Student: How does a small protein grip a site where acidic side chains and exposed backbone lie beside aromatic and aliphatic patches? That is the problem posed by XisI from Spirosoma.

Target sequence: MDTVSHYRQLIRHQLTEYASYSVGQPVRDDVVFDSDRDRYMLVSMGWDGLKHIVQPIIRIDIIDEKVWVQEDNTDRSVTDALVAAGIPKQAIVLGFHPEHLRQHTGYAVS

Starting minibinder: QNYFEKFRGKLNEKQVSSLFNREAAIILSKVKQSGKLEDFYDLIEKLAREMYEAGLLTEEEVKEKIKRQQKKFRERYILNQ

Backbone model:
């Protein structure tokens, strides 16, 4: 299995695991995977009374063989989970930071 | 009155974390939409306190969640250069 295919597996696994912790009520966490474009999301969806919830929680892209964490609204970092799963820090970009803030994070700049 | 009371005694730690993450993300979206970014600090404290009162978080977890969320918010949305 090549490196990027391995990243896809790890990303899908992590987001599916997060979705499994949904509280099981009218608002549920759902994954949206586009493996052809390497776009991966965890989204909270549903009706809470009269409030329609459509809330992205995590967005991860693969761009030029690197894992871009574009959105992470988790209290504990999804980035830490990806590193623990075996994605090297130099293959991860914190896309929720503008480029000039990435230089001192220990992750890839781009 | 407390929206979270319906979850008392029904959620494991990972489900509580998932619920907090969803609610914190909703708060962030609202303050970004309204442009009242400073409201984030009080709203996140209210969220954590209400979950504590419903027995979903310990006092220590409340302090940690508030600290992490407010730090992340400041770094991403207030102090961007």
């Amino acid at each position: 299995m090549d490196t990027v295919s391995h990243y896809r597996q790890l990303i899908r696994h992590q987001l599916t695991e997060y979705a499994s912790y949904s509280v099981g009520q009218p608002v549920r966490d759902d994954v949206v995977f586009d493996s052809d474009r390497d776009r991966y999301m965890l989204v909270s969806m549903g009706w809470d009374g009269l409030k329609h919830i459509v809330q992205p929680i995590i967005r991860i892209d693969i761009i030029d063989e690197k894992v871009w964490v574009q959105e992470d609204n988790t209290d504990r970092s999804v980035t830490d989970a990806l590193v623990a799963a075996g994605i090297p820090k130099q293959a991860i970009v914190l896309g929720f930071h503008p480029e000039h803030l990435r230089q001192h994070t220990g992750y890839a700049v781009s | 009155q407390n929206y979270f009371e319906k979850f008392r005694g029904k959620l494991n730690e990972k489900q509580v974390s998932s619920l907090f993450n969803r609610e914190a993300a909703i708060i962030l979206s609202k303050v970004k939409q309204s442009g009242k970014l400073e409201d984030f600090y009080d709203l996140i404290e209210k969220l954590a306190r209400e979950m504590y009162e419903a027995g979903l978080l310990t006092e220590e977890e409340v302090k940690e969640k508030i600290k992490r969320q407010q730090k992340k918010f400041r770094e991403r949305y207030i102090l961007n250069q």

Tutor: It has to cover the greasy patches while replacing the water it strips from polar groups with partners of its own. Here the binder's first and third helices make most of the contacts. Every structure and binding effect we discuss is a computer prediction, with nothing measured.

Student: What does F7W+K14I do? Binder Phe7 rests on target Val23, and binder Lys14 lies against target Tyr21 and hydrogen-bonds to it.

Tutor: Predicted binding is reduced, so the starting sequence remains the working design. Trp7 and Ile14 touch the same partners, but isoleucine cannot make the hydrogen bond. Binder Arg68 also loses its salt bridge to target Asp75. Those losses may outweigh a new bridge from binder Lys6 to target Asp48.

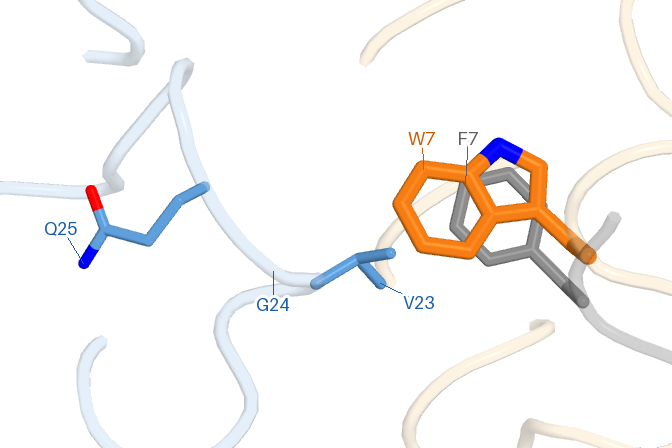
F7W near target Val23, Gly24 and Gln25, with the old side chain gray, the new one orange and target residues blue. Only one of the repeated predictions is pictured each time, with dashes for its possible hydrogen bonds; the text follows the consensus of the predictions, so the two can differ.

Student: And M51F+Q69H? Binder Met51, in the second helix, has no lasting target contact, while Gln69 grazes target Asn73 and Asp75.

Tutor: This is a predicted gain, and it becomes the working design. His69 settles against target Asp75, and binder Asn21 gains a hydrogen bond to target Tyr18. The polar ring may fit there better than glutamine. Phe51 stays off the interface but could affect the fold, so neither substitution gets sole credit.

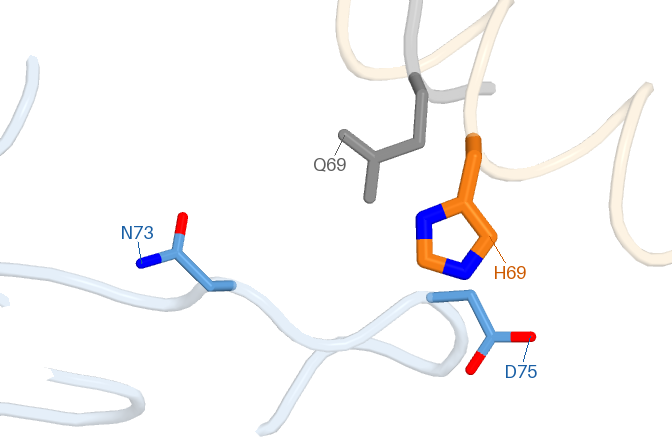
Q69H with target Asn73 and Asp75.

Student: In K14R+R68N, binder Lys14 starts against target Tyr21, and Arg68 against target Asp75 and the like-charged target Arg76. What happens?

Tutor: The pair is predicted to weaken binding. Arg14 keeps the tyrosine contact, but Asn68 hardly reaches target Asp75, and binder Asn21 loses its bond to target Tyr18. Shortening position 68 may cost more contact than the relief from repulsion is worth.

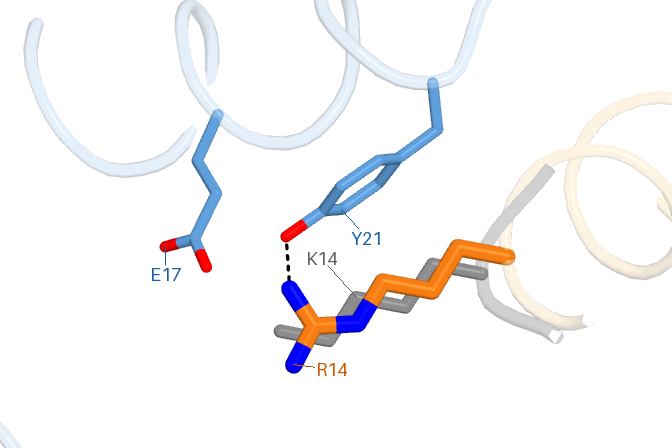
K14R with target Glu17 and Tyr21.

Student: What about K14S+Q15K, where both original binder residues lean on target Tyr21?

Tutor: That design is inferior by the score. Both replacements still touch the tyrosine, and Lys15 adds contact with target Val23 and a hydrogen bond to the backbone of target Ser22. Serine probably covers less of the ring than lysine, and the bond from binder Asn21 to target Tyr18 disappears again.

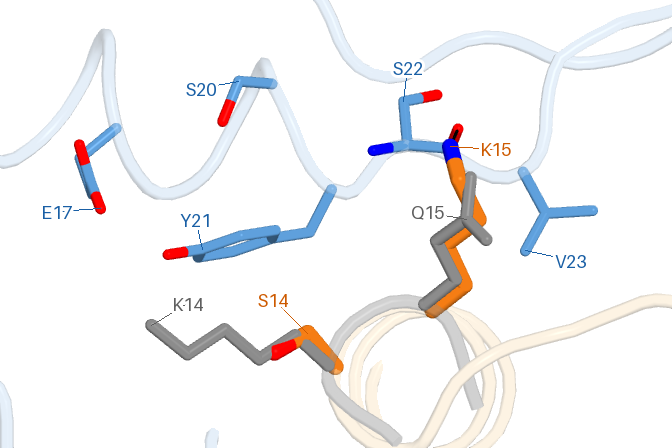
Q15K and K14S with target Glu17, Ser20, Tyr21, Ser22 and Val23.

Student: How does A25K+K30H fare? Binder Ala25 nestles against target Gln55 and Asn73, and Lys30 sits near the like charge of target Lys51.

Tutor: The predicted loss is large. The binder can no longer be placed reliably, so there are no new contacts to read. Lysine may be too long for the space alanine occupies, though His30 could contribute.

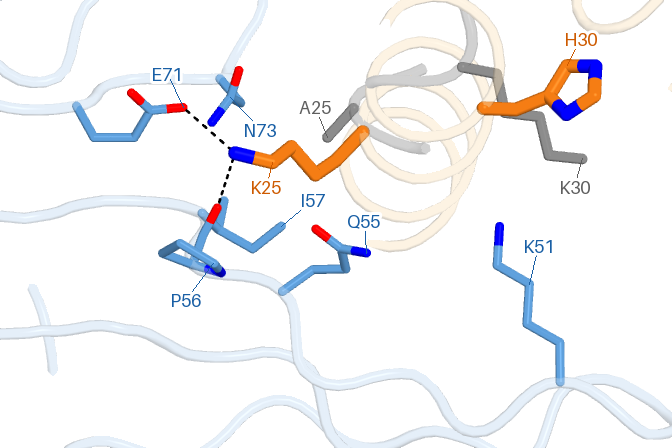
A25K and K30H with target Lys51, Gln55, Pro56, Ile57, Glu71 and Asn73.

Student: Consider F7M+K65M. Binder Phe7 touches target Val23, and Lys65 forms a salt bridge with target Asp75.

Tutor: These substitutions are expected to hurt. Met7 has no persistent partner, and Met65 touches the aspartate without balancing its charge. Binder Asn21 gains a hydrogen bond to that aspartate, which apparently does not compensate.

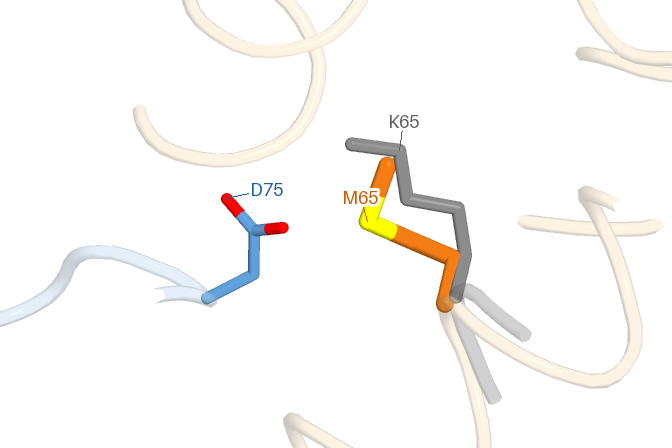
K65M with target Asp75.

Student: What comes of K72E+N80D? Binder Lys72 hydrogen-bonds to the backbone of target Asp72 and Thr74, and Asn80 touches target Leu101.

Tutor: Predicted binding is sharply reduced, and the modelled complex is too uncertain to interpret. Glutamate cannot donate hydrogen bonds to backbone carbonyls, and both substitutions add negative charge near an acidic stretch of the target. Either effect could be responsible.

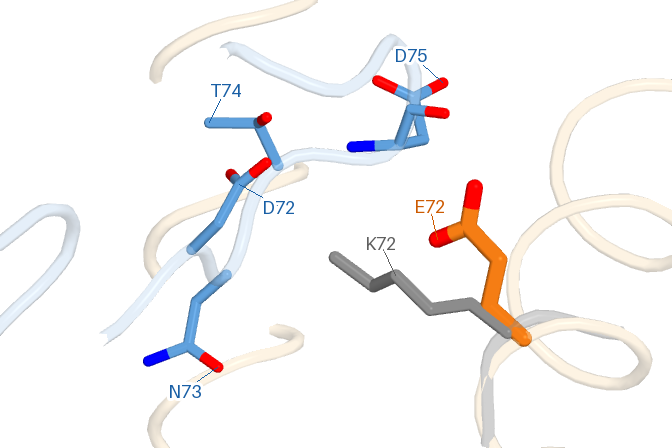
K72E laid onto the earlier design's pose, with target Asp72, Asn73, Thr74 and Asp75.

Student: And A25S+H69V? Binder Ala25 meets target Gln55 and Asn73, while His69 lies on target Asp75.

Tutor: It comes out as a predicted loss. Ser25 keeps its neighbors and adds a hydrogen bond from its backbone to target Gln55, and Val69 still touches the aspartate. However, binder Arg68 slips off that aspartate and binder Asn21 loses target Tyr18. A greasy valine may be a poorer neighbor for a carboxylate than histidine.

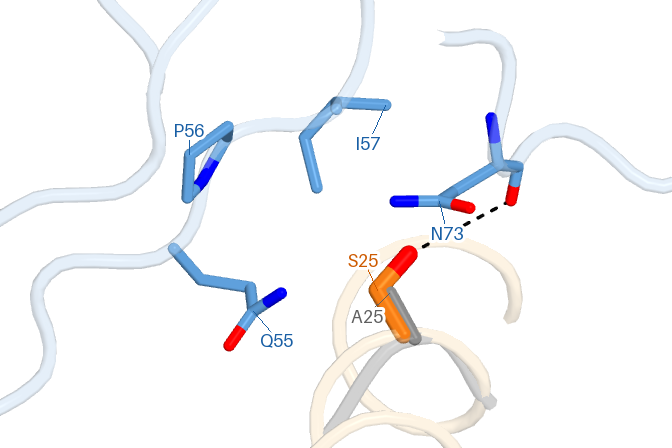
A25S with target Gln55, Pro56, Ile57 and Asn73.

Student: Take K14H+R22E. Binder Lys14 contacts target Tyr21. Arg22 lies across target Val27 and Ser44, hydrogen-bonds to that serine and forms a salt bridge with target Asp29.

Tutor: The design is far inferior by the score, with no trustworthy binding arrangement. The charge reversal is the likelier cause, since it would put a carboxylate beside target Asp29, but His14 cannot be excluded.

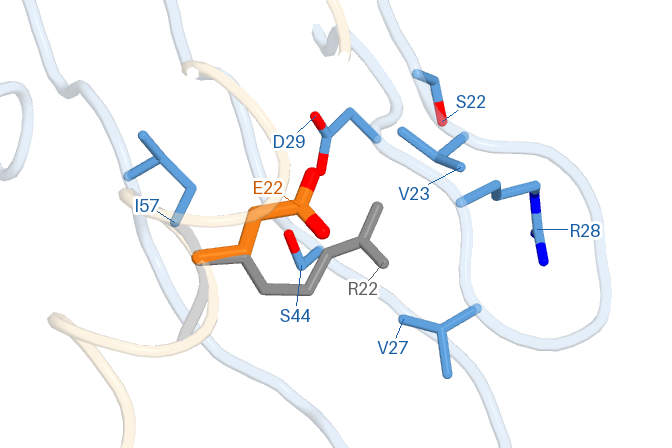
R22E laid onto the earlier design's pose, with target Ser22, Val23, Val27, Arg28, Asp29, Ser44 and Ile57.

Student: What of K14E+R76Q? Binder Lys14 rests on target Tyr21. Binder Arg76 pairs with target Glu71, bonds to the backbone of target Asp72 and touches target Phe96.

Tutor: Together they are predicted to weaken binding. Glu14 stays on the tyrosine, and Gln76 keeps the backbone bond and the phenylalanine contact, but the salt bridge is gone. Binder Lys72 also loses its bond to the target Asp72 backbone. This suggests that the positive charge at binder position 76 matters, although Glu14 may share the blame.

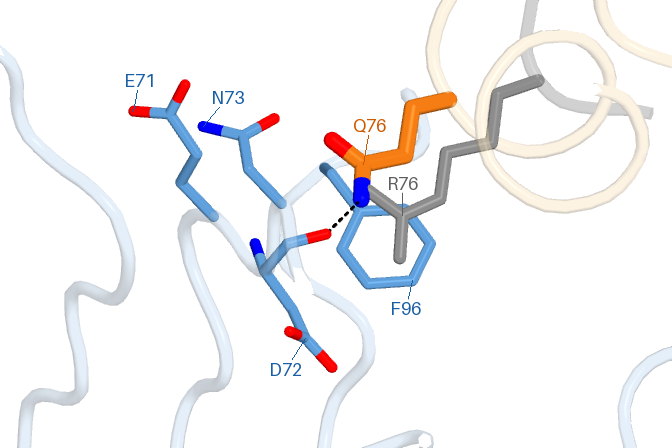
R76Q with target Glu71, Asp72, Asn73 and Phe96.

Student: How about N21K+R76W? Binder Asn21 touches target Thr74 and bonds to target Tyr18 and the Asp75 backbone. Binder Arg76 engages target Glu71, Asp72 and Phe96.

Tutor: Predicted binding is reduced. Lys21 forms salt bridges with target Asp72 and Asp75, bonds to Ser77, and touches Tyr18, Ile57 and Ile58. Trp76 meets target His97 and bonds to the Phe96 backbone. Yet the bridge to target Glu71 vanishes, as does the one from binder Lys65 to target Asp75, so the new contacts may merely displace better ones.

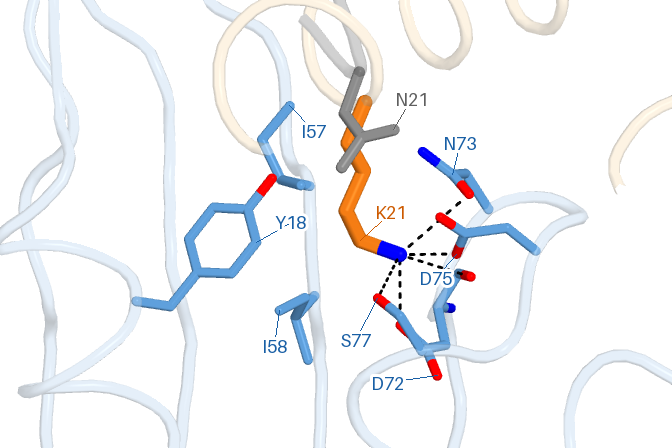
N21K with target Tyr18, Ile57, Ile58, Asp72, Asn73, Asp75 and Ser77.

Student: What does Y3V+R22L do? Binder Tyr3 touches and hydrogen-bonds to target Asp48, while Arg22 engages target Val27, Asp29 and Ser44.

Tutor: It is expected to hurt. Val3 loses hold of the target. Leu22 covers target Val27, Ser44 and Gln55 but offers neither salt bridge nor hydrogen bond. As with glutamate there, the inference is that position 22 benefits from a positive tip, though the loss at position 3 confounds it.

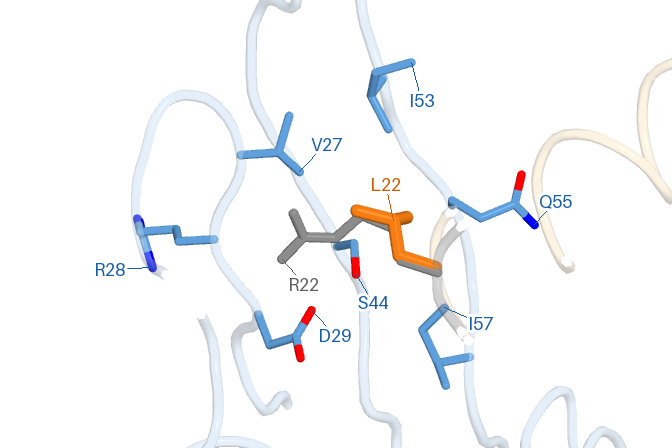
R22L with target Val27, Arg28, Asp29, Ser44, Ile53, Gln55 and Ile57.

Student: And A25S+R68M? Binder Ala25 sits against target Gln55 and Asn73, and Arg68 against target Asp75 and Arg76.

Tutor: Here the predicted loss is large. Ser25 makes the same contacts as before, and Met68 touches only target Asp75. The serine did less badly when paired with Val69, which suggests that an uncharged position 68 is costly. The contacts alone do not explain so steep a drop.

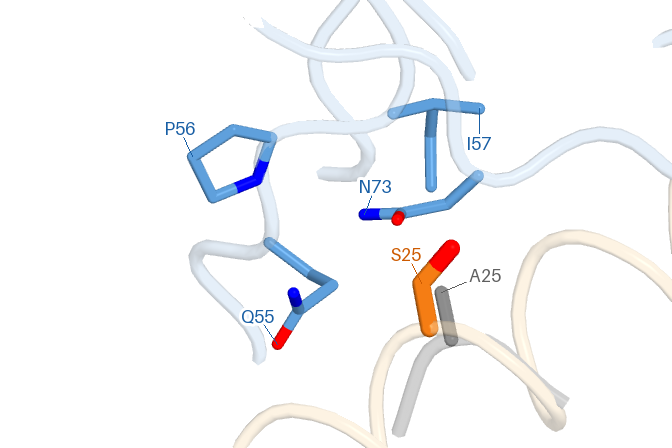
A25S with target Gln55, Pro56, Ile57 and Asn73.

Student: What happens with F7Q+R76E? Binder Phe7 lies on target Val23, and binder Arg76 links to target Glu71, Asp72 and Phe96.

Tutor: This is predicted to weaken binding greatly. Gln7 only brushes the valine, Glu76 retains just the phenylalanine contact, and binder Lys72 loses its bond to the target Thr74 backbone. The neutral replacements at position 76 came with smaller losses, which fits repulsion from target Glu71, though the accompanying substitutions differ.

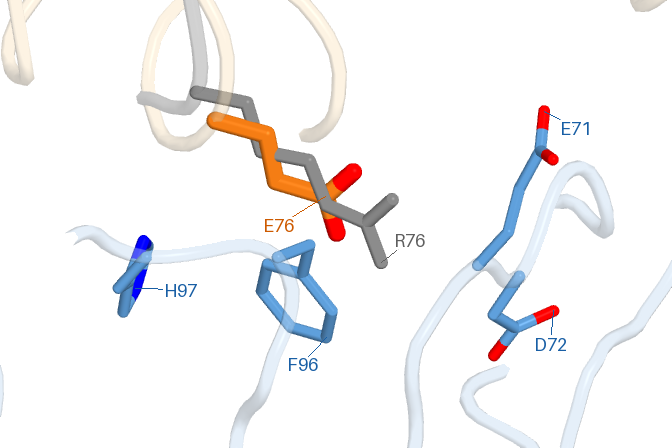
R76E with target Glu71, Asp72, Phe96 and His97.

Student: How does Y3K+E75D fare? Binder Tyr3 rests on and hydrogen-bonds to target Asp48, and binder Glu75 has no regular target partner.

Tutor: Predicted binding is improved, and this becomes the working design. Lys3 forms a salt bridge with target Asp48, while the binder's new Asp75 stays off the interface. The charge pair is the likely reason, consistent with valine losing this contact, but the lysine is never tested alone.

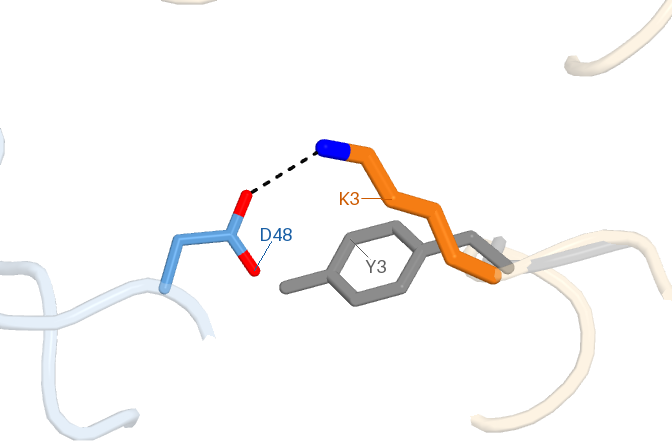
Y3K with target Asp48.

Student: What about A25Q+K72E? Binder Ala25 contacts target Gln55 and Asn73. Binder Lys72 bonds to the backbone of target Asp72 and Thr74, and now also forms a salt bridge with that aspartate.

Tutor: The design is markedly inferior by the score. Gln25 bonds to target Asn73 and the Pro56 backbone and touches Ile57, but Glu72 makes no lasting contact, and binder Arg22 loses its bond to target Ser44. Both designs carrying K72E fall steeply, suggesting that the lysine is important. The bulk of Gln25 may add to the loss.

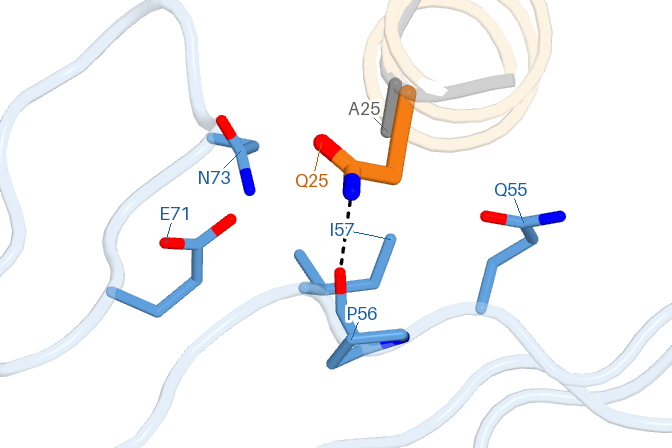
A25Q with target Gln55, Pro56, Ile57, Glu71 and Asn73.

Student: Which design is best overall?

Tutor: The one carrying Y3K+M51F+Q69H+E75D. It is superior to the start by the score, and its interface is modelled with confidence.

Final sequence: QNKFEKFRGKLNEKQVSSLFNREAAIILSKVKQSGKLEDFYDLIEKLAREFYEAGLLTEEEVKEKIKRHQKKFRDRYILNQ

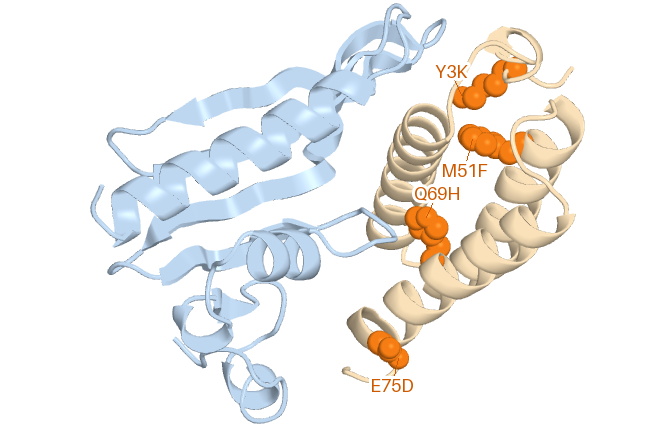
The whole final complex, with the target pale blue, the binder pale orange and side chains that differ from the start as orange spheres.

Student: So what does this target want from a binder?

Tutor: The predictions favor positive side chains facing its acids: binder Arg22 at target Asp29, Lys72 at Asp72 and the nearby backbone, Arg76 at Glu71, and Lys3 at Asp48. Around target Asp75 they favor binder Lys65, Arg68, His69 and Asn21.

They also favor a small alanine at binder position 25, against target Gln55 and Asn73. Binder Lys14, Gln15 and Ser18 cover target Tyr21, while binder Leu11, Leu19 and Ile26 supply nonpolar contact with target Val23 and Ile53.

They argue against acids at binder positions 22, 72 and 76, long side chains at 25, and trading a salt bridge for nonpolar contact alone. Because the substitutions come in pairs, each of these preferences remains an inference.